Editing a minibinder against transcription factor E2F2

The target was transcription factor E2F2 from Araneoidea, possibly a single domain of it, with this sequence: MEIVSGKGVDKPRYDTSLGQLTKKFLKLLSDATDGIINLNAACTRLAVPKRRLYDITNVLEGIGLIQKKSRNNIQYMGRSIFML

The starting binder was this 94-residue minibinder: SLIIEAISSLLELVDEARESGLDEAADYFTALAQYVYRRASGVSSGGEEAAERAFEYLRRVADGEDGDEMARLARRAMRIAERLAELIARERRR

Predicted starting complex, target first:
Amino acid sequence: MEIVSGKGVDKPRYDTSLGQLTKKFLKLLSDATDGIINLNAACTRLAVPKRRLYDITNVLEGIGLIQKKSRNNIQYMGRSIFML
Amino acid sequence: SLIIEAISSLLELVDEARESGLDEAADYFTALAQYVYRRASGVSSGGEEAAERAFEYLRRVADGEDGDEMARLARRAMRIAERLAELIARERRR
Repeated sequence: MEIVSGKGVDKPRYDTSLGQLTKKFLKLLSDATDGIINLNAACTRLAVPKRRLYDITNVLEGIGLIQKKSRNNIQYMGRSIFML
Repeated sequence: SLIIEAISSLLELVDEARESGLDEAADYFTALAQYVYRRASGVSSGGEEAAERAFEYLRRVADGEDGDEMARLARRAMRIAERLAELIARERRR
């Protein structure tokens, strides 16, 4: 973990870093039927507050990997980018 | 995958910025993702001007003094953005 990073970050206030949370969230998306996930359900599954996911979903939306379809529903837009 | 790793690295920077009280920087890093996608994919979407402003701002900040935390974070963000752009363009050709 710290060998891989080299960032010198050795006291994150933690549970799961935002980077690791991102990987878990993407796995939920790739596993979802029709690529649709409810954000409240994702927060429950990942045991994080919704604020933690907003930075992730904003970046993913900016990159075009997700689209916000309606209140709290997220559409996964691209499988080929991840090769999952 | 390399794209997932790069996205995760960008989100680590967002996290670092917020922990340091630099919420404005975190928002710019988020907007930088949109800029990268548009340049790498050629897709046009809303928010073009905001994404370009974020890119230009971070590029200028990245020229800042060594030792300036904001400049250091901006330089890291710009390197990750360039990597993401390369990886996205590569995947589109498939």

Every structure and outcome below reflects a computed view of the interface, not a laboratory measurement.

The first mutant was S1I+S8D+D15W. Binder S1 had no steady contact, S8 hydrogen-bonded to the backbone of target G19, and D15 lay against target L18 and formed a salt bridge with R52. As a result of these edits, much predicted affinity was lost. The mutant could not be placed reliably on the target. Removing the salt bridge was a plausible cause, but the edits could not be judged separately.

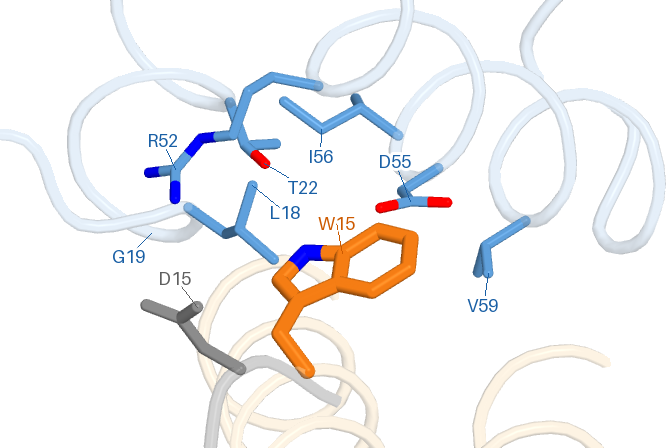
D15W near target L18, R52 and D55, with the old side chain gray, the new one orange and target residues blue. Dashes in these pictures mark polar contacts in a single prediction; the text goes by what most predictions agree on, which may be fewer bonds.

S1W+D15L+Y37V changed the free S1, the salt-bridging D15, and binder Y37, which rested on target I63 and G64. The modelled complex was likely far looser than with the starting design, still the current lead. No dependable arrangement emerged, perhaps because both an acid and a broad packing surface had gone.

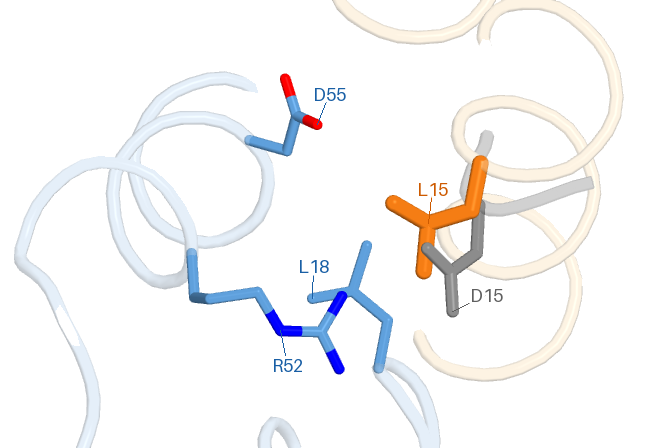
D15L laid onto the earlier design's pose, beside target L18, R52 and D55.

Next came L11M+E12G+A33T. Binder L11 sat among target L18, D55, I56 and V59, E12 hydrogen-bonded to target S17 and the G19 backbone, and A33 met target V59 and I63. The combination seemed to hurt predicted binding badly. The binder shifted, and although M11 still found nonpolar partners, G12 lost the hydrogen bonds and T33 lost target I63. A new bond from binder R38 to the target G62 backbone apparently could not compensate.

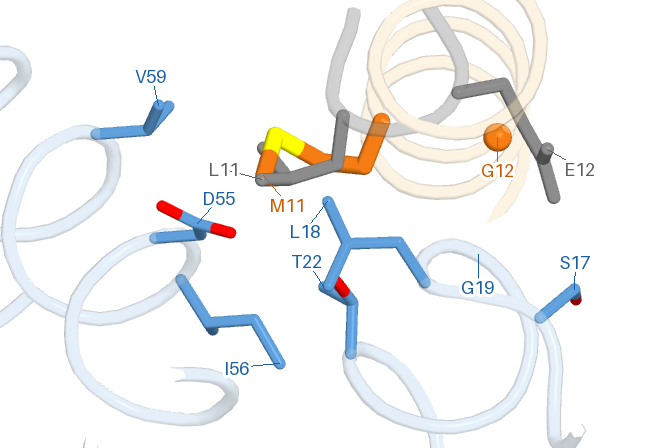
L11M and E12G with target S17, L18, G19, T22, I56 and V59.

E12F alone replaced the glutamate that bonded to target S17 and G19. This variant's computed affinity decreased sharply, and its placement became uncertain. A phenylalanine ring cannot take over a carboxylate's hydrogen bonds, which suggested that this site needed a polar acceptor.

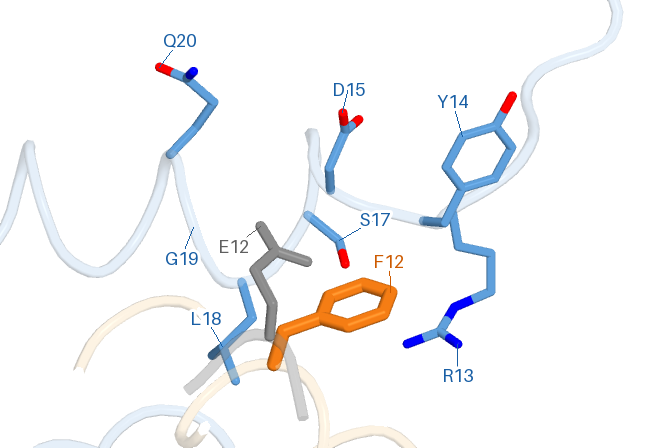
E12F among target S17, L18, G19 and Q20.

In S1F+I3L+E91L, only binder I3 had previously held a steady contact, with target F82. The set was predicted to weaken binding greatly. L3 still met F82, L91 grazed it and F1 stayed free, while binder A33 lost target V59 and I63. The contacts at the edited positions did not explain so large a drop.

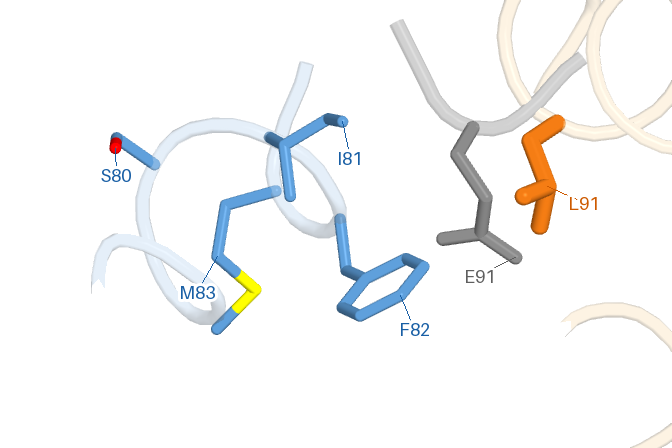
E91L near target I81, F82 and M83.

S1R+L84F altered the binder's free first residue and L84, which touched target I63 from helix 4. With these edits, a great deal of predicted affinity was lost. No reliable complex was obtained. The larger ring may have crowded I63, although an effect of S1R could not be excluded.

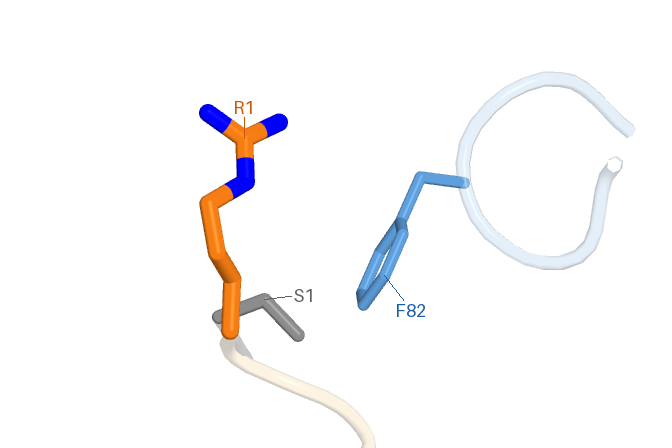
S1R shown with target F82.

E16D shortened a helix 1 acid that had no steady partner on the target. The modelled complex was likely no different in strength from that of the current lead. D16 also made no lasting contact, consistent with a position outside the interface. Binder I88 picked up target F82, but the edit was not kept.

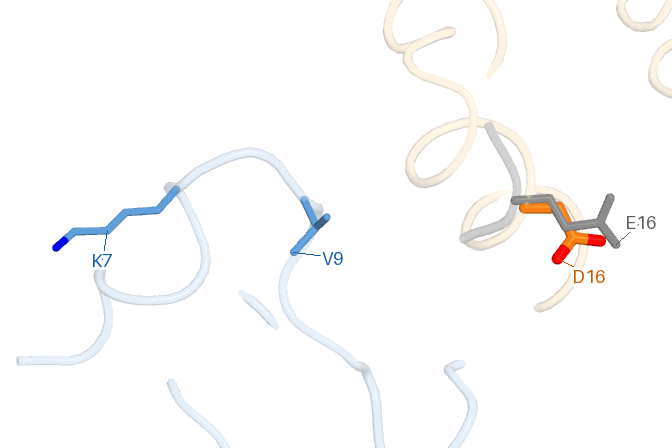
E16D shown with target K7 and V9.

E12D shortened the acid that bonded to target S17 and the G19 backbone. It seemed to help predicted binding, and this mutant became the current lead. D12 retained those hydrogen bonds while no longer packing against G19. Aspartate offers the same carboxylate on a less flexible arm, so it may have made the bonds at lower cost, whereas glycine and phenylalanine lacked the group altogether.

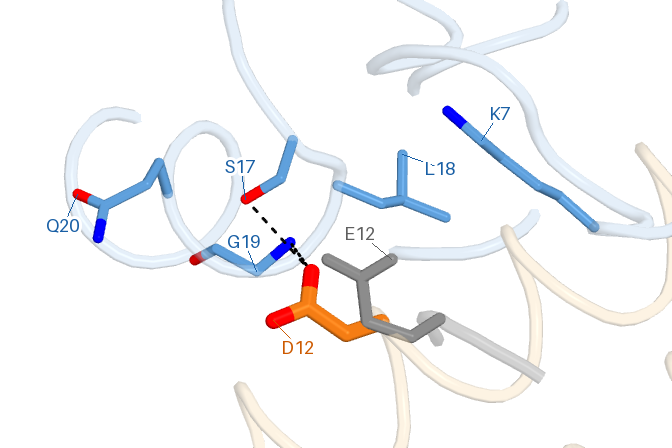
E12D beside target S17, L18 and G19.

L11A+D15E+A33E followed. In the current lead, binder L11 nestled among target L18, T22, D55, I56 and V59, D15 paired with target R13 and R52, and A33 touched target V59. The variant's predicted affinity decreased steeply, leaving no trustworthy pose. Alanine probably left a hollow at position 11, and E33 would have brought charge against a nonpolar surface.

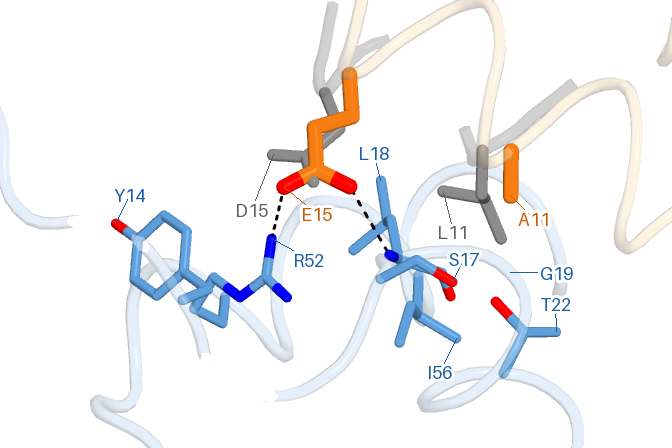
L11A and D15E with target L18, T22, R52 and I56.

E5K+Y37F+I88H changed binder E5, salt-bridged to target K23, along with Y37, on target I63, G64 and I81, and I88, also on I63. It was predicted to weaken binding. K5 lost the bridge, F37 held only I63, and H88 merely brushed target F82. Charge reversal and thinner packing could both have contributed.

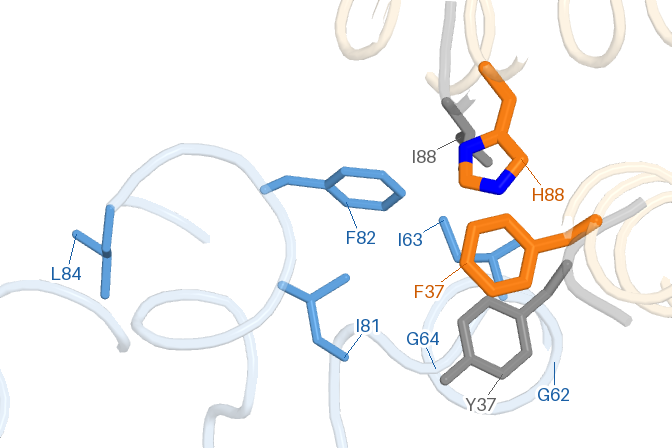
Y37F and I88H near target I63, G64, I81 and F82.

E19R+Y37R put arginines in place of binder E19, which grazed target R13, and Y37, which covered target I63, G64 and I81. As a result, predicted affinity was gained, and both edits joined E12D in the current lead. R19 had no steady partner, while R37 still lay along I63 and G64, as arginine's long hydrocarbon stem allows. Binder I7 gained target L60 and binder A33 gained target G62, so the helices may have seated better.

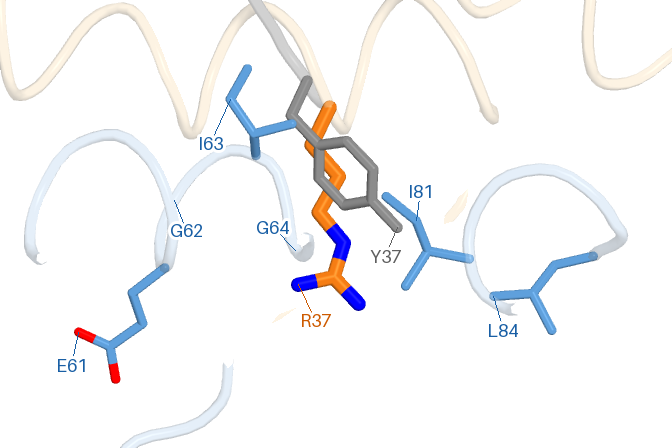
Y37R beside target G62, I63, G64 and I81.

D15L, on its own, replaced the binder acid that touched target L18 and paired with R52. The modelled complex was likely far looser than with the current lead, and no pose could be trusted. Leucine could offer packing to L18 but no charge to R52, pointing to the salt bridge as this position's important contribution.

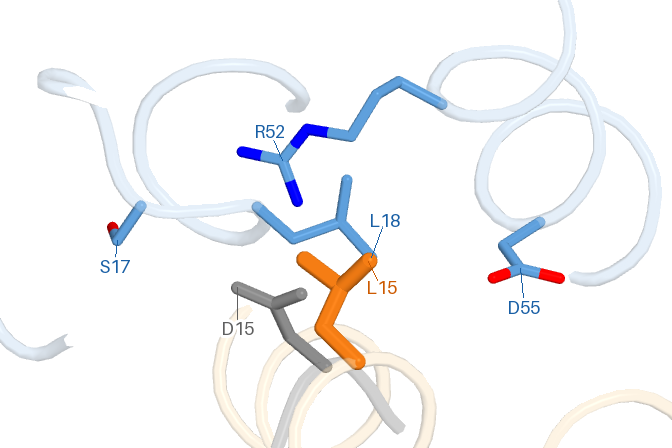
D15L overlaid on the earlier design's pose, with target S17, L18, R52 and D55.

D15E+T30V+V36A changed that same acid, plus binder T30, on target N58 and V59, and V36, on target I63. Together they seemed to help predicted binding, and all three entered the current lead. E15 kept its L18 and R52 contacts and added a hydrogen bond to the L18 backbone. V30 kept its neighbors, while A36 scarcely reached I63. Glutamate's extra reach was a plausible benefit, though it was not isolated. Its earlier poor showing may have come from L11A or A33E.

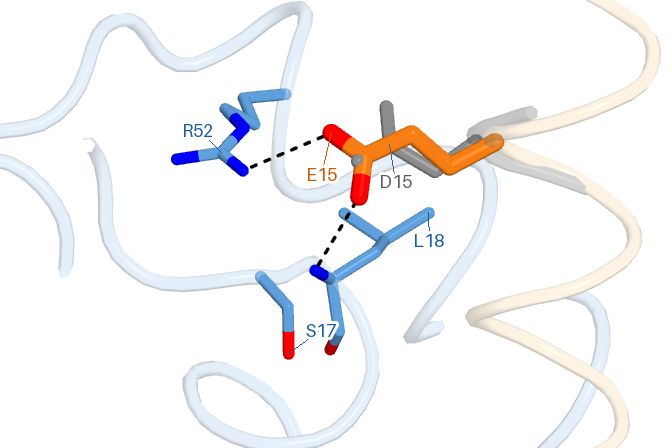
D15E with target S17, L18 and R52.

E5Q+E15L+A33I replaced the binder acids paired with target K23 and R52, and the alanine lying against target V59, G62 and I63. The variant's computed affinity decreased greatly, with no convincing placement. Neither new residue at 5 or 15 could form a salt bridge, and isoleucine may have been too bulky at 33.

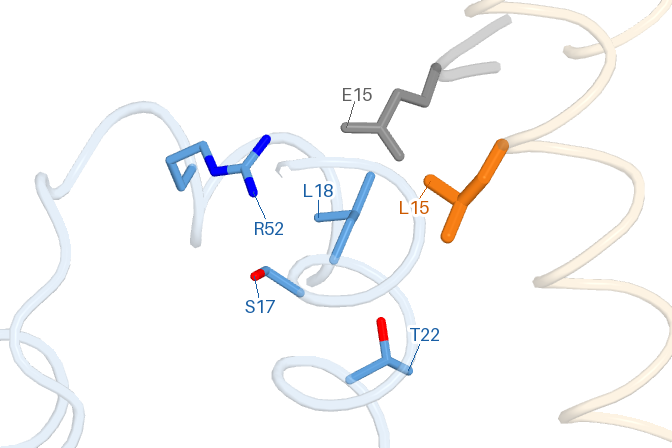
E15L near target S17, L18, T22 and R52.

L11F+E15S edited the binder leucine among target L18, I56 and V59 and the glutamate bridging to target R52. The pair was predicted to weaken binding severely. The binder's position was unresolved, but a rigid ring may have overfilled the leucine's site, and serine lacked glutamate's reach and charge.

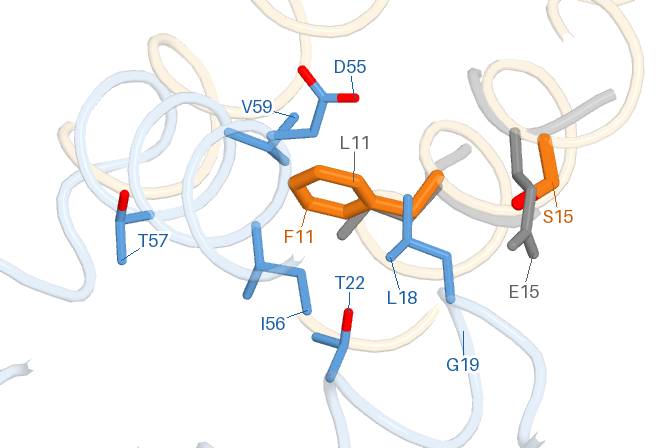
L11F and E15S laid onto the earlier design's pose, with target L18, T22, D55, I56 and V59.

In A36W+I88M, binder A36 had only skimmed target I63, while I88 had rested on I63 and F82. With these edits, predicted affinity was lost. W36 packed against I63 and bonded to the target G62 backbone, M88 kept the old partners, and binder I7 gained I63, though binder R37 lost target G64. These contacts did not readily explain the decline.

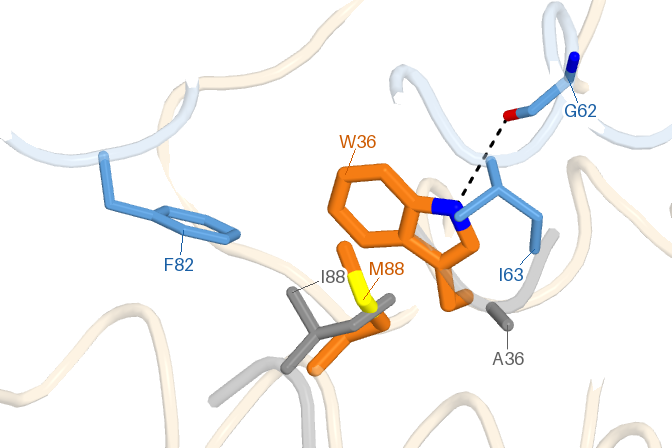
I88M and A36W around target G62, I63 and F82.

R18N+R92W replaced binder R18, salt-bridged to target D55, and R92, which lay against target F82 and bonded to its backbone. The modelled complex was likely looser than with the current lead. N18 hardly reached D55, and W92 met target L65 and F82 without the hydrogen bond. Added nonpolar contact apparently did not repay the lost polar interactions.

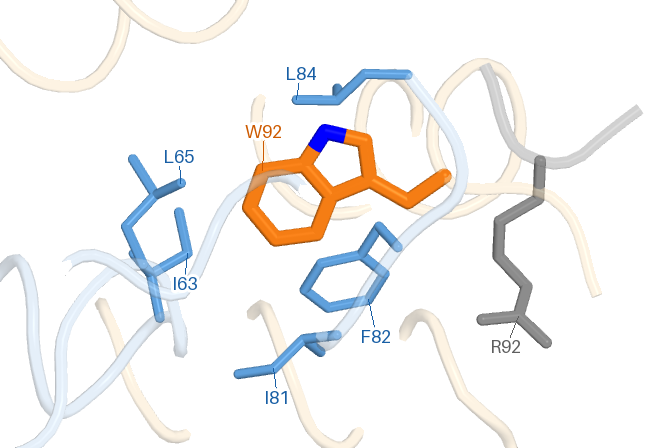
R92W near target L65, I81 and F82.

L84E+R92Y changed two helix 4 residues, L84 on target I63 and R92 on target F82. The pair seemed to hurt predicted binding. E84 still touched I63, while Y92 moved to target I81 and gave up the F82 backbone bond. That loss, or placing an acid against isoleucine, could have been responsible.

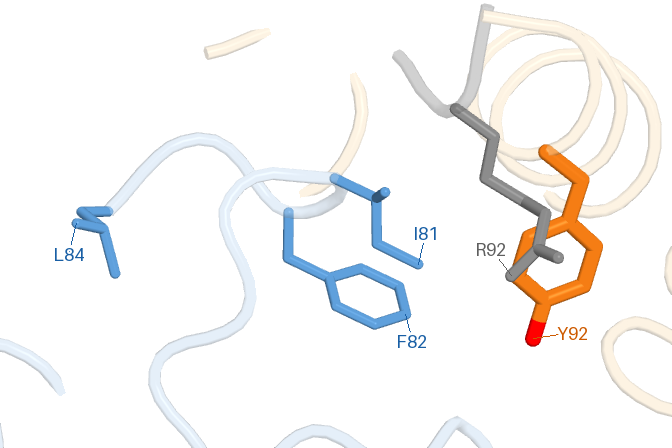
R92Y with target I81, F82 and L84.

S8R enlarged the binder serine that sat against target G19 and bonded to its backbone. It was predicted to leave binding about unchanged and was not kept. R8 preserved the bond and reached target T22 and K23, but brought positive charge close to K23, which lost its salt bridge with binder E5. The gains and losses may have cancelled.

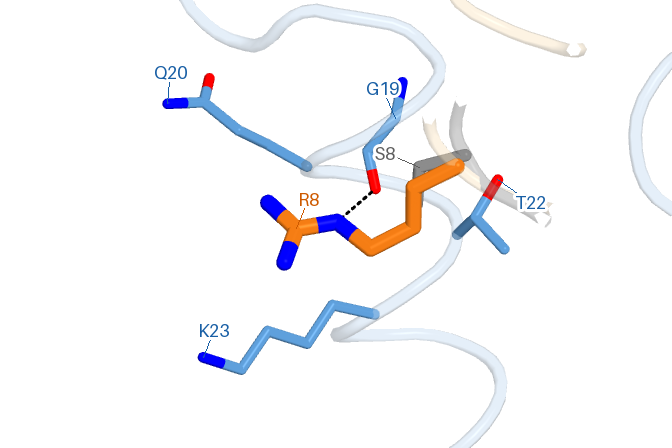
S8R beside target G19, Q20, T22 and K23.

The best design overall carried E12D+D15E+E19R+T30V+V36A+Y37R. It was predicted to bind far better than the start, through a confidently modelled interface, and had this sequence: SLIIEAISSLLDLVEEARRSGLDEAADYFVALAQYARRRASGVSSGGEEAAERAFEYLRRVADGEDGDEMARLARRAMRIAERLAELIARERRR

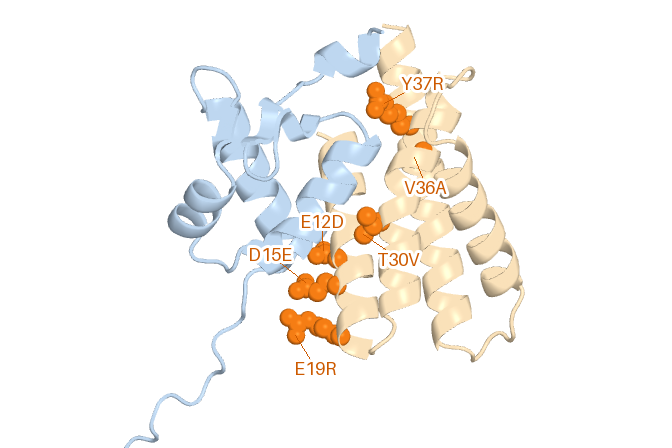
The whole final complex, with the target pale blue, the binder pale orange and side chains that differ from the start as orange spheres.

Against this target, the predictions favored two acids on binder helix 1: aspartate at 12 for target S17 and the G19 backbone, and an acid at 15, glutamate in the best design, for target R52. Single edits gave the clearest evidence here, as a nonpolar replacement at either position was very costly. Evidence from combined edits favored leucine at 11, against target L18, I56 and V59, and a small alanine at 33, against target V59, G62 and I63.

Around that center, the favored binder kept salt bridges from E5 to target K23 and from R18 to target D55. It surrounded target I63 with R37 and the aliphatic L84 and I88, and used R92 to bond to the target F82 backbone. The predictions argued against removing those polar partners, resizing positions 11 or 33, or adding charge or aromatic bulk at 84 and 88, bearing in mind that these changes were only tried alongside others.